Tuning a nanobody around a target leucine

A leucine sits in a loop on the target's surface, offering a greasy side chain with an arginine right next door. The target is the Type I restriction enzyme R protein N-terminal domain-containing protein from a candidate division WOR-3 bacterium, and the binder is a 114-residue nanobody. All structures here are models, so every effect on binding is a prediction rather than a measurement.

Target sequence: MAERPYNELIIHDQLIISLKQTIYRYPNEKYPYLKTYTNHPEKEKGIITQNDEFCYPDLIVIDLRNEKVIMVAEVETITTLNEEEAKEWKIFSSLSQHFALFYPKGYEFRIRELCRNIKIDSFLEYSEVEGKFKLEKKRIIF

Starting nanobody: QVQLQESGGGLVQAGGSLRLSCAASGSTSGLNYMGWYRQAPGKQREFVAISAGRIILIAGSVKGRFTISRDNAKNTVYLQMNSLEPEDTAVYYCNVDVNFKEYWGQGTQVTVSA

Structure prediction before any mutation:
């Protein structure tokens, strides 16, 4: 059961919005050829890639020059750091050249356990400080 | 300059079908993606579908009912809308990217009556 408590749902959605407005804001002046798509959980707008395979990655970046998915990102919260969600991470990892996993501060040990056999290209630890998200890219060694 | 010609909207009973078309003309060298958004009265414009080469993105709310396709020789995108519901009532906008510049159609009204 992948149901989030209400407070975790708010954090999840707010972080996705923040990511699209900041580090994954595409297109922009420097990268006019990239395009970012997100999936917001209210009224679940699914984004599907090839062959009607229905996927809900939180964030997708496409390079319009070569028509490839160059990055997929997933935001997890405390309740969703589990084996069932990890099965989805394996699928998302295969959708693009780069899979980024965002997880809450304090859960690096749990991430190490869950991702032992999953290719994750970036681990990003998040916390909320004074109403703003703080992100730290982590090197996790297995 | 890019011009977009949308067609195929109209009034249809619930359960019916419509096929929208959008043809791009003018300076269309470098046409990257073509797709559709929609906007119901009082709501934000929302994503429906985009075709970018082999990549197809489609909103989950219309998956299984709507199908996007392209005829690259005619620079035309289609949206086949089946099993229409009153909630599909909206103005449908063609959206294209040419040379990394975004263009929008004027919109075509789709009205689905109960």
């Amino acid at each position: 059961m992948a149901e989030r408590p209400y407070n975790e749902l708010i954090i999840h959605d707010q972080l996705i919005i923040s990511l699209k407005q900041t580090i994954y804001r595409y297109p922009n002046e420097k990268y006019p050829y990239l395009k970012t798509y997100t999936n917001h959980p209210e009224k679940e707008k699914g984004i599907i890639t090839q062959n009607d395979e229905f996927c809900y990655p939180d964030l997708i970046v496409i390079d319009l020059r070569n028509e490839k998915v160059i990055m997929v990102a997933e935001v997890e919260t405390i309740t969703t750091l589990n084996e069932e969600e990890a099965k989805e991470w394996k699928i998302f990892s295969s959708l693009s050249q780069h899979f980024a996993l965002f997880y809450p501060k304090g859960y690096e040990f749990r991430i190490r356990e869950l991702c032992r056999n999953i290719k994750i290209d970036s681990f990003l630890e998040y916390s909320e400080v004074e109403g703003k998200f703080k992100l730290e890219k982590k090197r996790i060694i297995f | 300059q890019v011009q977009l010609q949308e067609s195929g909207g109209g009034l249809v009973q619930a359960g019916g079908s419509l096929r929208l078309s959008c043809a791009a003309s003018g300076s269309t060298s470098g046409l990257n993606y073509m797709g559709w958004y929609r906007q119901a009265p009082g709501k934000q414009r929302e994503f429906v579908a985009i075709s970018a080469g082999r990549i197809i993105l489609i909103a989950g709310s219309v998956k299984g009912r709507f199908t996007i396709s392209r005829d690259n020789a005619k620079n035309t995108v289609y949206l086949q809308m089946n099993s229409l519901e009153p909630e599909d009532t909206a103005v449908y906008y063609c959206n294209v990217d040419v040379n990394f510049k975004e263009y929008w159609g004027q919109g075509t009204q789709v009205t689905v009556s109960a």

Numbering runs sequentially along each chain, with no antibody scheme. The leucine is target Leu64, and the starting nanobody meets it with its CDR1 and CDR3 loops, while CDR2 lies across neighboring strands. Each step makes one substitution in the current lead, which at first is the starting design.

Step 1 is p.Leu57Val, in CDR2, where the leucine rests against target Tyr37 and Ile47. Computed binding goes down. The variant has no reliable modeled placement, so there are no new contacts to read. Valine is shorter and branches closer to the backbone, and may fit this patch less well.

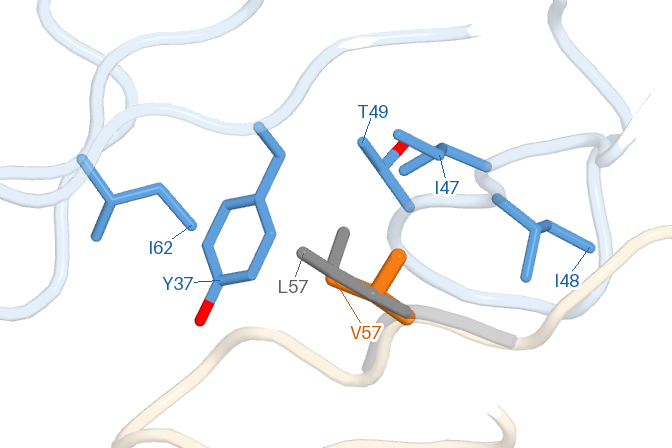
The p.Leu57Val variant is overlaid on the lead's pose, with the old side chain gray, the new one orange, and target Tyr37, Ile47, Ile48, Thr49 and Ile62 blue. Dashes in these pictures mark polar contacts in a single prediction; only those that persist from model to model count as bonds in the text.

Step 2, p.Ile55Lys, replaces a CDR2 isoleucine nestled among target Ile62, Glu67, Lys68 and Val69. Predicted binding is about the same, and the current lead stays. The nanobody docks differently, with its new lysine against target Pro32, so the tie does not show that lysine suits the original spot.

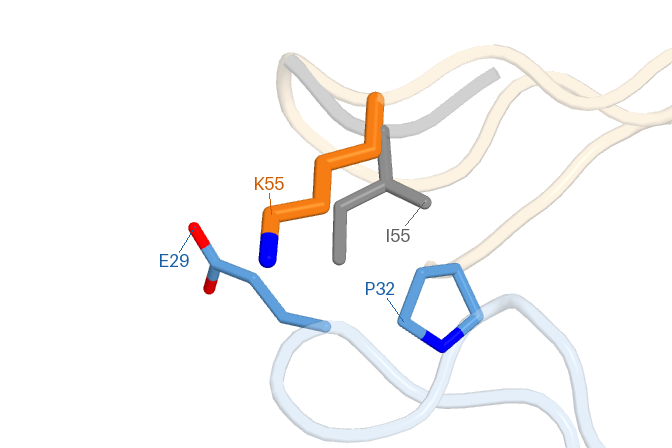
Target Glu29 and Pro32 appear beside p.Ile55Lys, with the old binder overlaid on the new pose.

Step 3 makes p.Ile56Asn at a CDR2 residue that only grazes target Ile48. The substitution is predicted to impair binding, and the model cannot settle on a docking. So faint a contact hardly explains this; perhaps isoleucine helps hold CDR2 in shape.

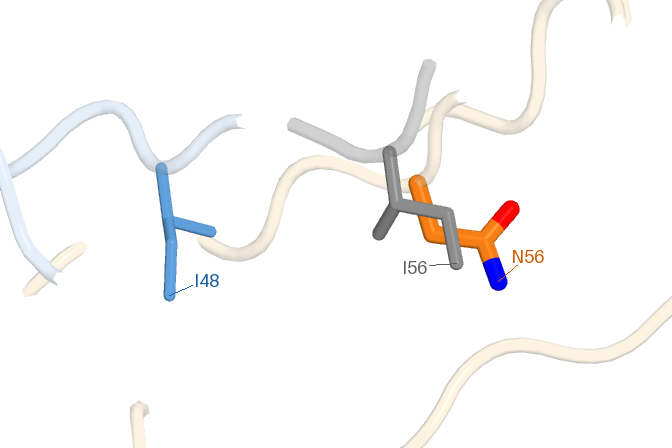
The p.Ile56Asn variant sits in the lead's pose near target Ile48.

Step 4 is p.Ile50Pro, at a CDR2 position that leans on target Tyr37. Predicted binding is weaker, with no dependable pose. Proline restricts the backbone and lacks an amide hydrogen, so it may distort CDR2 as well as giving up packing against the ring.

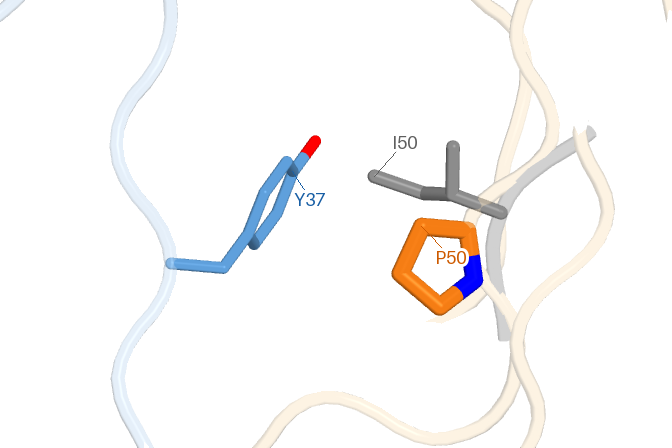
Target Tyr37 is shown with p.Ile50Pro, placed in the lead's pose.

Step 5, p.Leu57Glu, puts an acid in place of the leucine touching target Tyr37 and Ile47. It is computed to be unfavorable, and no convincing complex emerges. A plausible reason is the cost of stripping water from a charge to press it against a largely nonpolar surface.

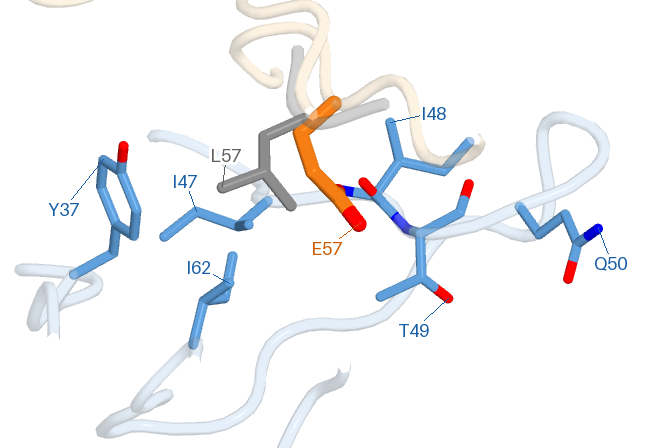
The p.Leu57Glu variant is overlaid on the lead's pose among target Tyr37, Ile47, Ile48, Thr49, Gln50 and Ile62.

Step 6, p.Ile58Val, trims one carbon from a CDR2 side chain that brushes target Gly46. Computed binding goes down, and the placement becomes uncertain. The starting contacts offer little explanation.

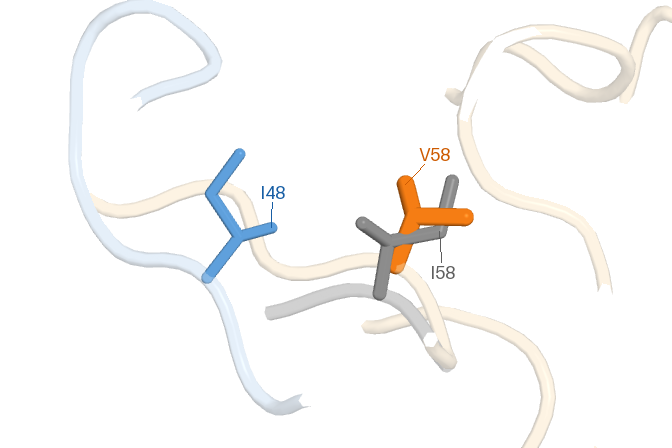
Target Ile48 is drawn near p.Ile58Val, set in the lead's pose.

Step 7 moves to CDR3 with p.Phe100Ala, removing a ring that lies against target Pro32, Tyr33 and Leu64. Predicted binding is essentially unchanged, and the substitution is not kept. In a different docking, the alanine touches target Asn28 and forms a backbone-to-backbone hydrogen bond with target Glu29. Because the nanobody has moved, this says little about the ring's worth in the original arrangement.

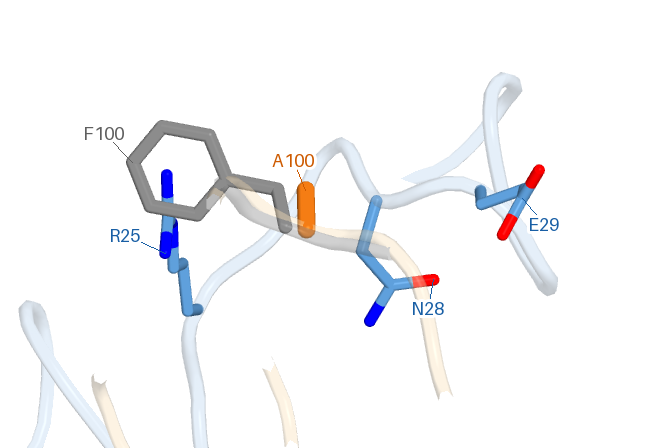
Target Arg25, Asn28 and Glu29 appear around p.Phe100Ala, with the old binder overlaid on the new pose.

Step 8 is p.Leu57Ile, exchanging the leucine on target Tyr37 and Ile47 for its isomer. This is predicted to diminish binding, again without a trustworthy pose. The two side chains match in size and are both greasy, which suggests that shape matters at this position too.

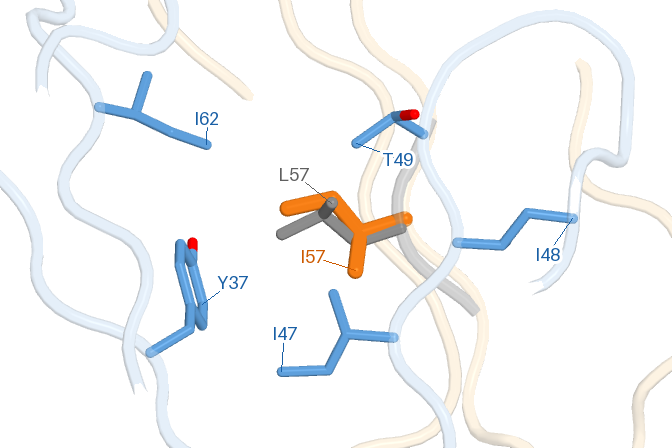
The p.Leu57Ile variant is placed in the lead's pose beside target Tyr37, Ile47, Ile48, Thr49 and Ile62.

Step 9, p.Asn32Lys, changes a CDR1 asparagine that touches target Leu64. Computed binding goes up sharply, and the variant becomes the current lead. The lysine touches the same leucine, so a change of partner does not explain the gain. Its long hydrocarbon stem may cover the leucine better, and its positive tip may benefit from target Glu67 nearby.

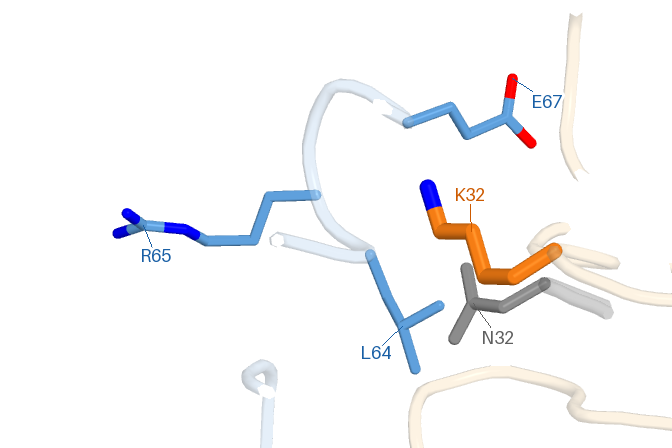
The p.Asn32Lys substitution is shown with target Leu64, Arg65 and Glu67.

Step 10 makes p.Tyr33Leu next door in CDR1, where the binder's tyrosine now contacts target Lys35 and Leu64. Predicted binding is stronger, and the substitution joins Lys32 in the current lead. The new leucine keeps only the contact with target Leu64. Elsewhere, binder Asp97 gains packing and a salt bridge with target Lys35, and binder Lys32 reaches target Glu67. A smaller nonpolar side chain probably preserves the greasy contact while making room for the charged pair.

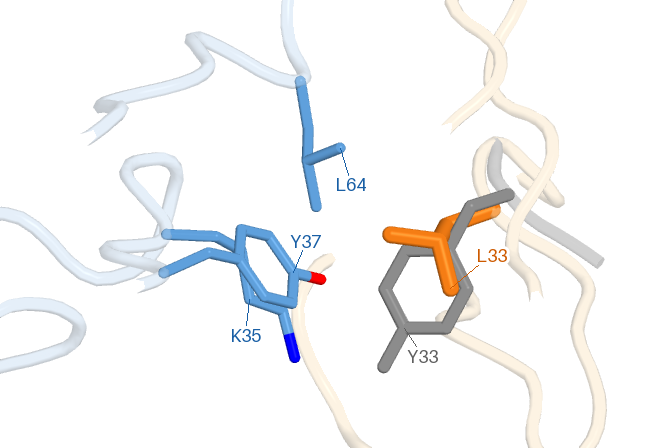
The p.Tyr33Leu substitution is shown with target Lys35, Tyr37 and Leu64.

Step 11, p.Ile55Phe, puts a ring where isoleucine meets target Ile62, Glu67, Lys68 and Val69. Predicted binding is far weaker, and the model finds no reliable docking. The niche may be too tight for phenylalanine. Lysine did not stay in it either, consistent with a preference for a compact nonpolar group.

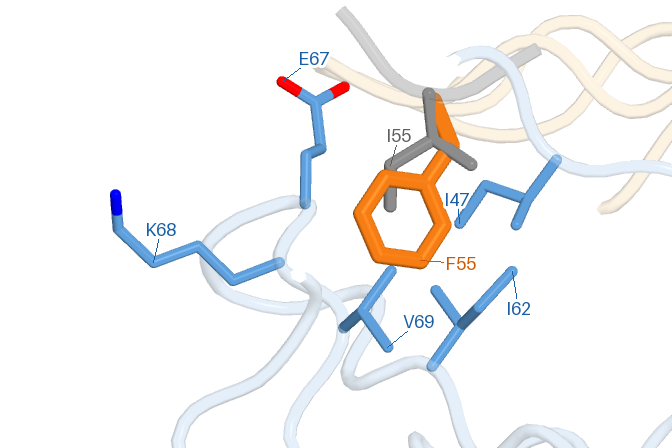
The p.Ile55Phe variant is overlaid on the lead's pose near target Ile47, Ile62, Glu67, Lys68 and Val69.

Step 12 is p.Leu57Arg, at the leucine still resting on target Tyr37 and Ile47. It is computed to be strongly unfavorable, leaving the placement unresolved. Long and charged, arginine likely matches neither the shape nor the chemistry of this patch.

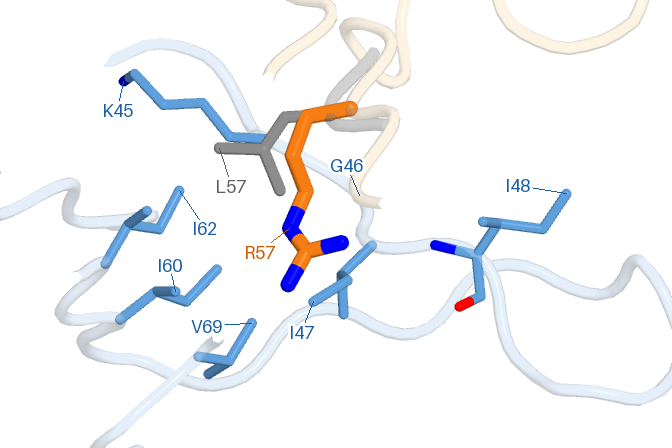
Target Lys45, Gly46, Ile47, Ile48, Ile60, Ile62 and Val69 surround p.Leu57Arg, set in the lead's pose.

Step 13, p.Phe100Tyr, adds a hydroxyl to the CDR3 ring, which at this point touches target Pro32, Tyr33, Leu64 and Arg65. The substitution is predicted to improve binding and is carried forward alongside Lys32 and Leu33. Tyrosine keeps the same partners, so the contacts leave the gain unexplained. Its polar edge may simply be more comfortable near water or the target's arginine.

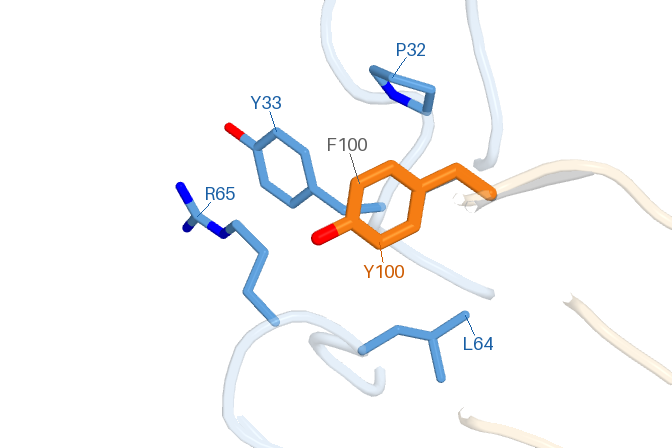
The p.Phe100Tyr substitution is shown with target Pro32, Tyr33, Leu64 and Arg65.

Step 14 makes p.Leu33Lys at the CDR1 leucine lying against target Leu64. Computed binding goes down steeply. The nanobody adopts another pose, in which the lysine has no consistent contact with the target. Tyrosine and leucine both offered a packing surface here, whereas a positive charge may be hard to bury and may be repelled by target Lys35.

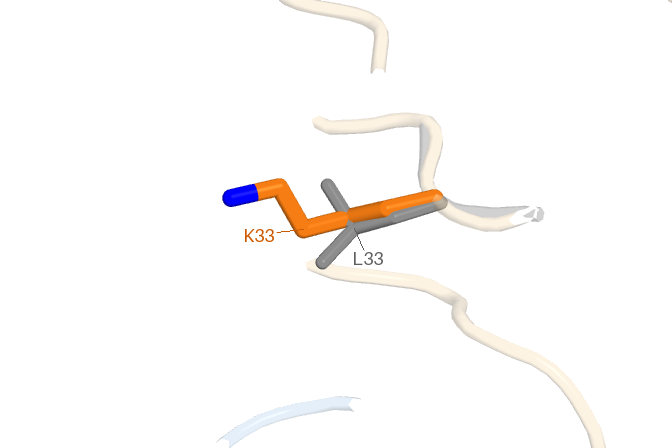
The p.Leu33Lys substitution is shown with the old binder overlaid on the new pose and no target residue near enough to draw.

Step 15 tries p.Leu57Arg in the updated lead, where the leucine contacts target Tyr37, Gly46, Ile47, Ile48 and Ile62. It is predicted to diminish binding greatly, and no credible pose results. The likely mismatch between a bulky charge and a nonpolar patch appears to persist despite the change in CDR3.

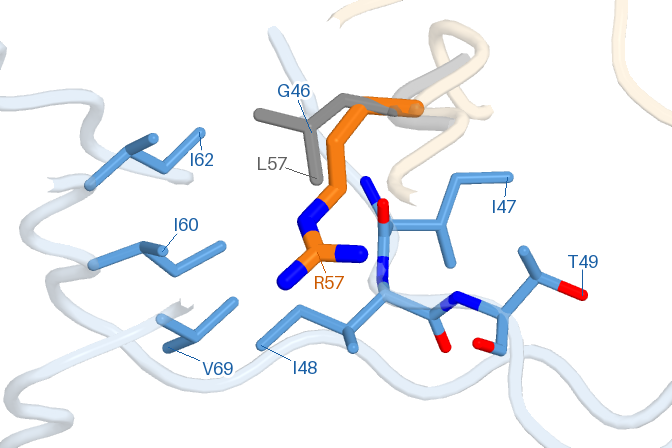
The p.Leu57Arg variant is overlaid on the lead's pose among target Gly46, Ile47, Ile48, Thr49, Ile60, Ile62 and Val69.

The best design overall is p.Asn32Lys + p.Tyr33Leu + p.Phe100Tyr. Its predicted binding is far stronger than that of the starting nanobody, and its interface is modeled with confidence.

Final nanobody: QVQLQESGGGLVQAGGSLRLSCAASGSTSGLKLMGWYRQAPGKQREFVAISAGRIILIAGSVKGRFTISRDNAKNTVYLQMNSLEPEDTAVYYCNVDVNYKEYWGQGTQVTVSA

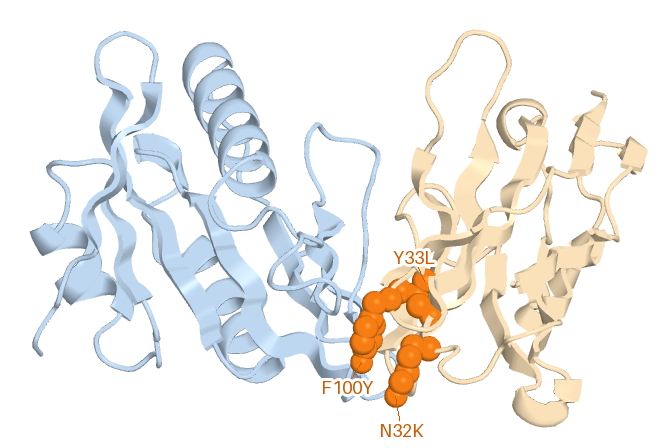
The whole final complex shows the target in pale blue and the binder in pale orange, with the side chains from p.Asn32Lys + p.Tyr33Leu + p.Phe100Tyr as orange spheres.

The predictions favor a binder that surrounds target Leu64. That means lysine at binder position 32, long enough to lie along the leucine, reach target Glu67 and, in the final model, hydrogen bond to the backbone of target Arg65. It also means a modest nonpolar side chain such as leucine at binder position 33, and tyrosine in preference to phenylalanine at 100. Beside them, binder Asp97 and Glu102 form salt bridges with target Lys35. In the framework, binder Phe47 rests on target Tyr37 and Lys45, and binder Lys63 on target Phe54, though none of these acidic or framework positions was varied.

In CDR2, the predictions favor keeping the binder's aliphatic set: Ile50 on target Tyr37, Ile55 by target Ile62 and Val69, Ile58 on target Ile47 and Phe54, Ile56 despite its faint contact, and especially Leu57, where even the isomer is computed to be unfavorable. They argue against charge or branching near the backbone at binder position 57, a bulky ring at 55, proline at 50 and lysine at 33.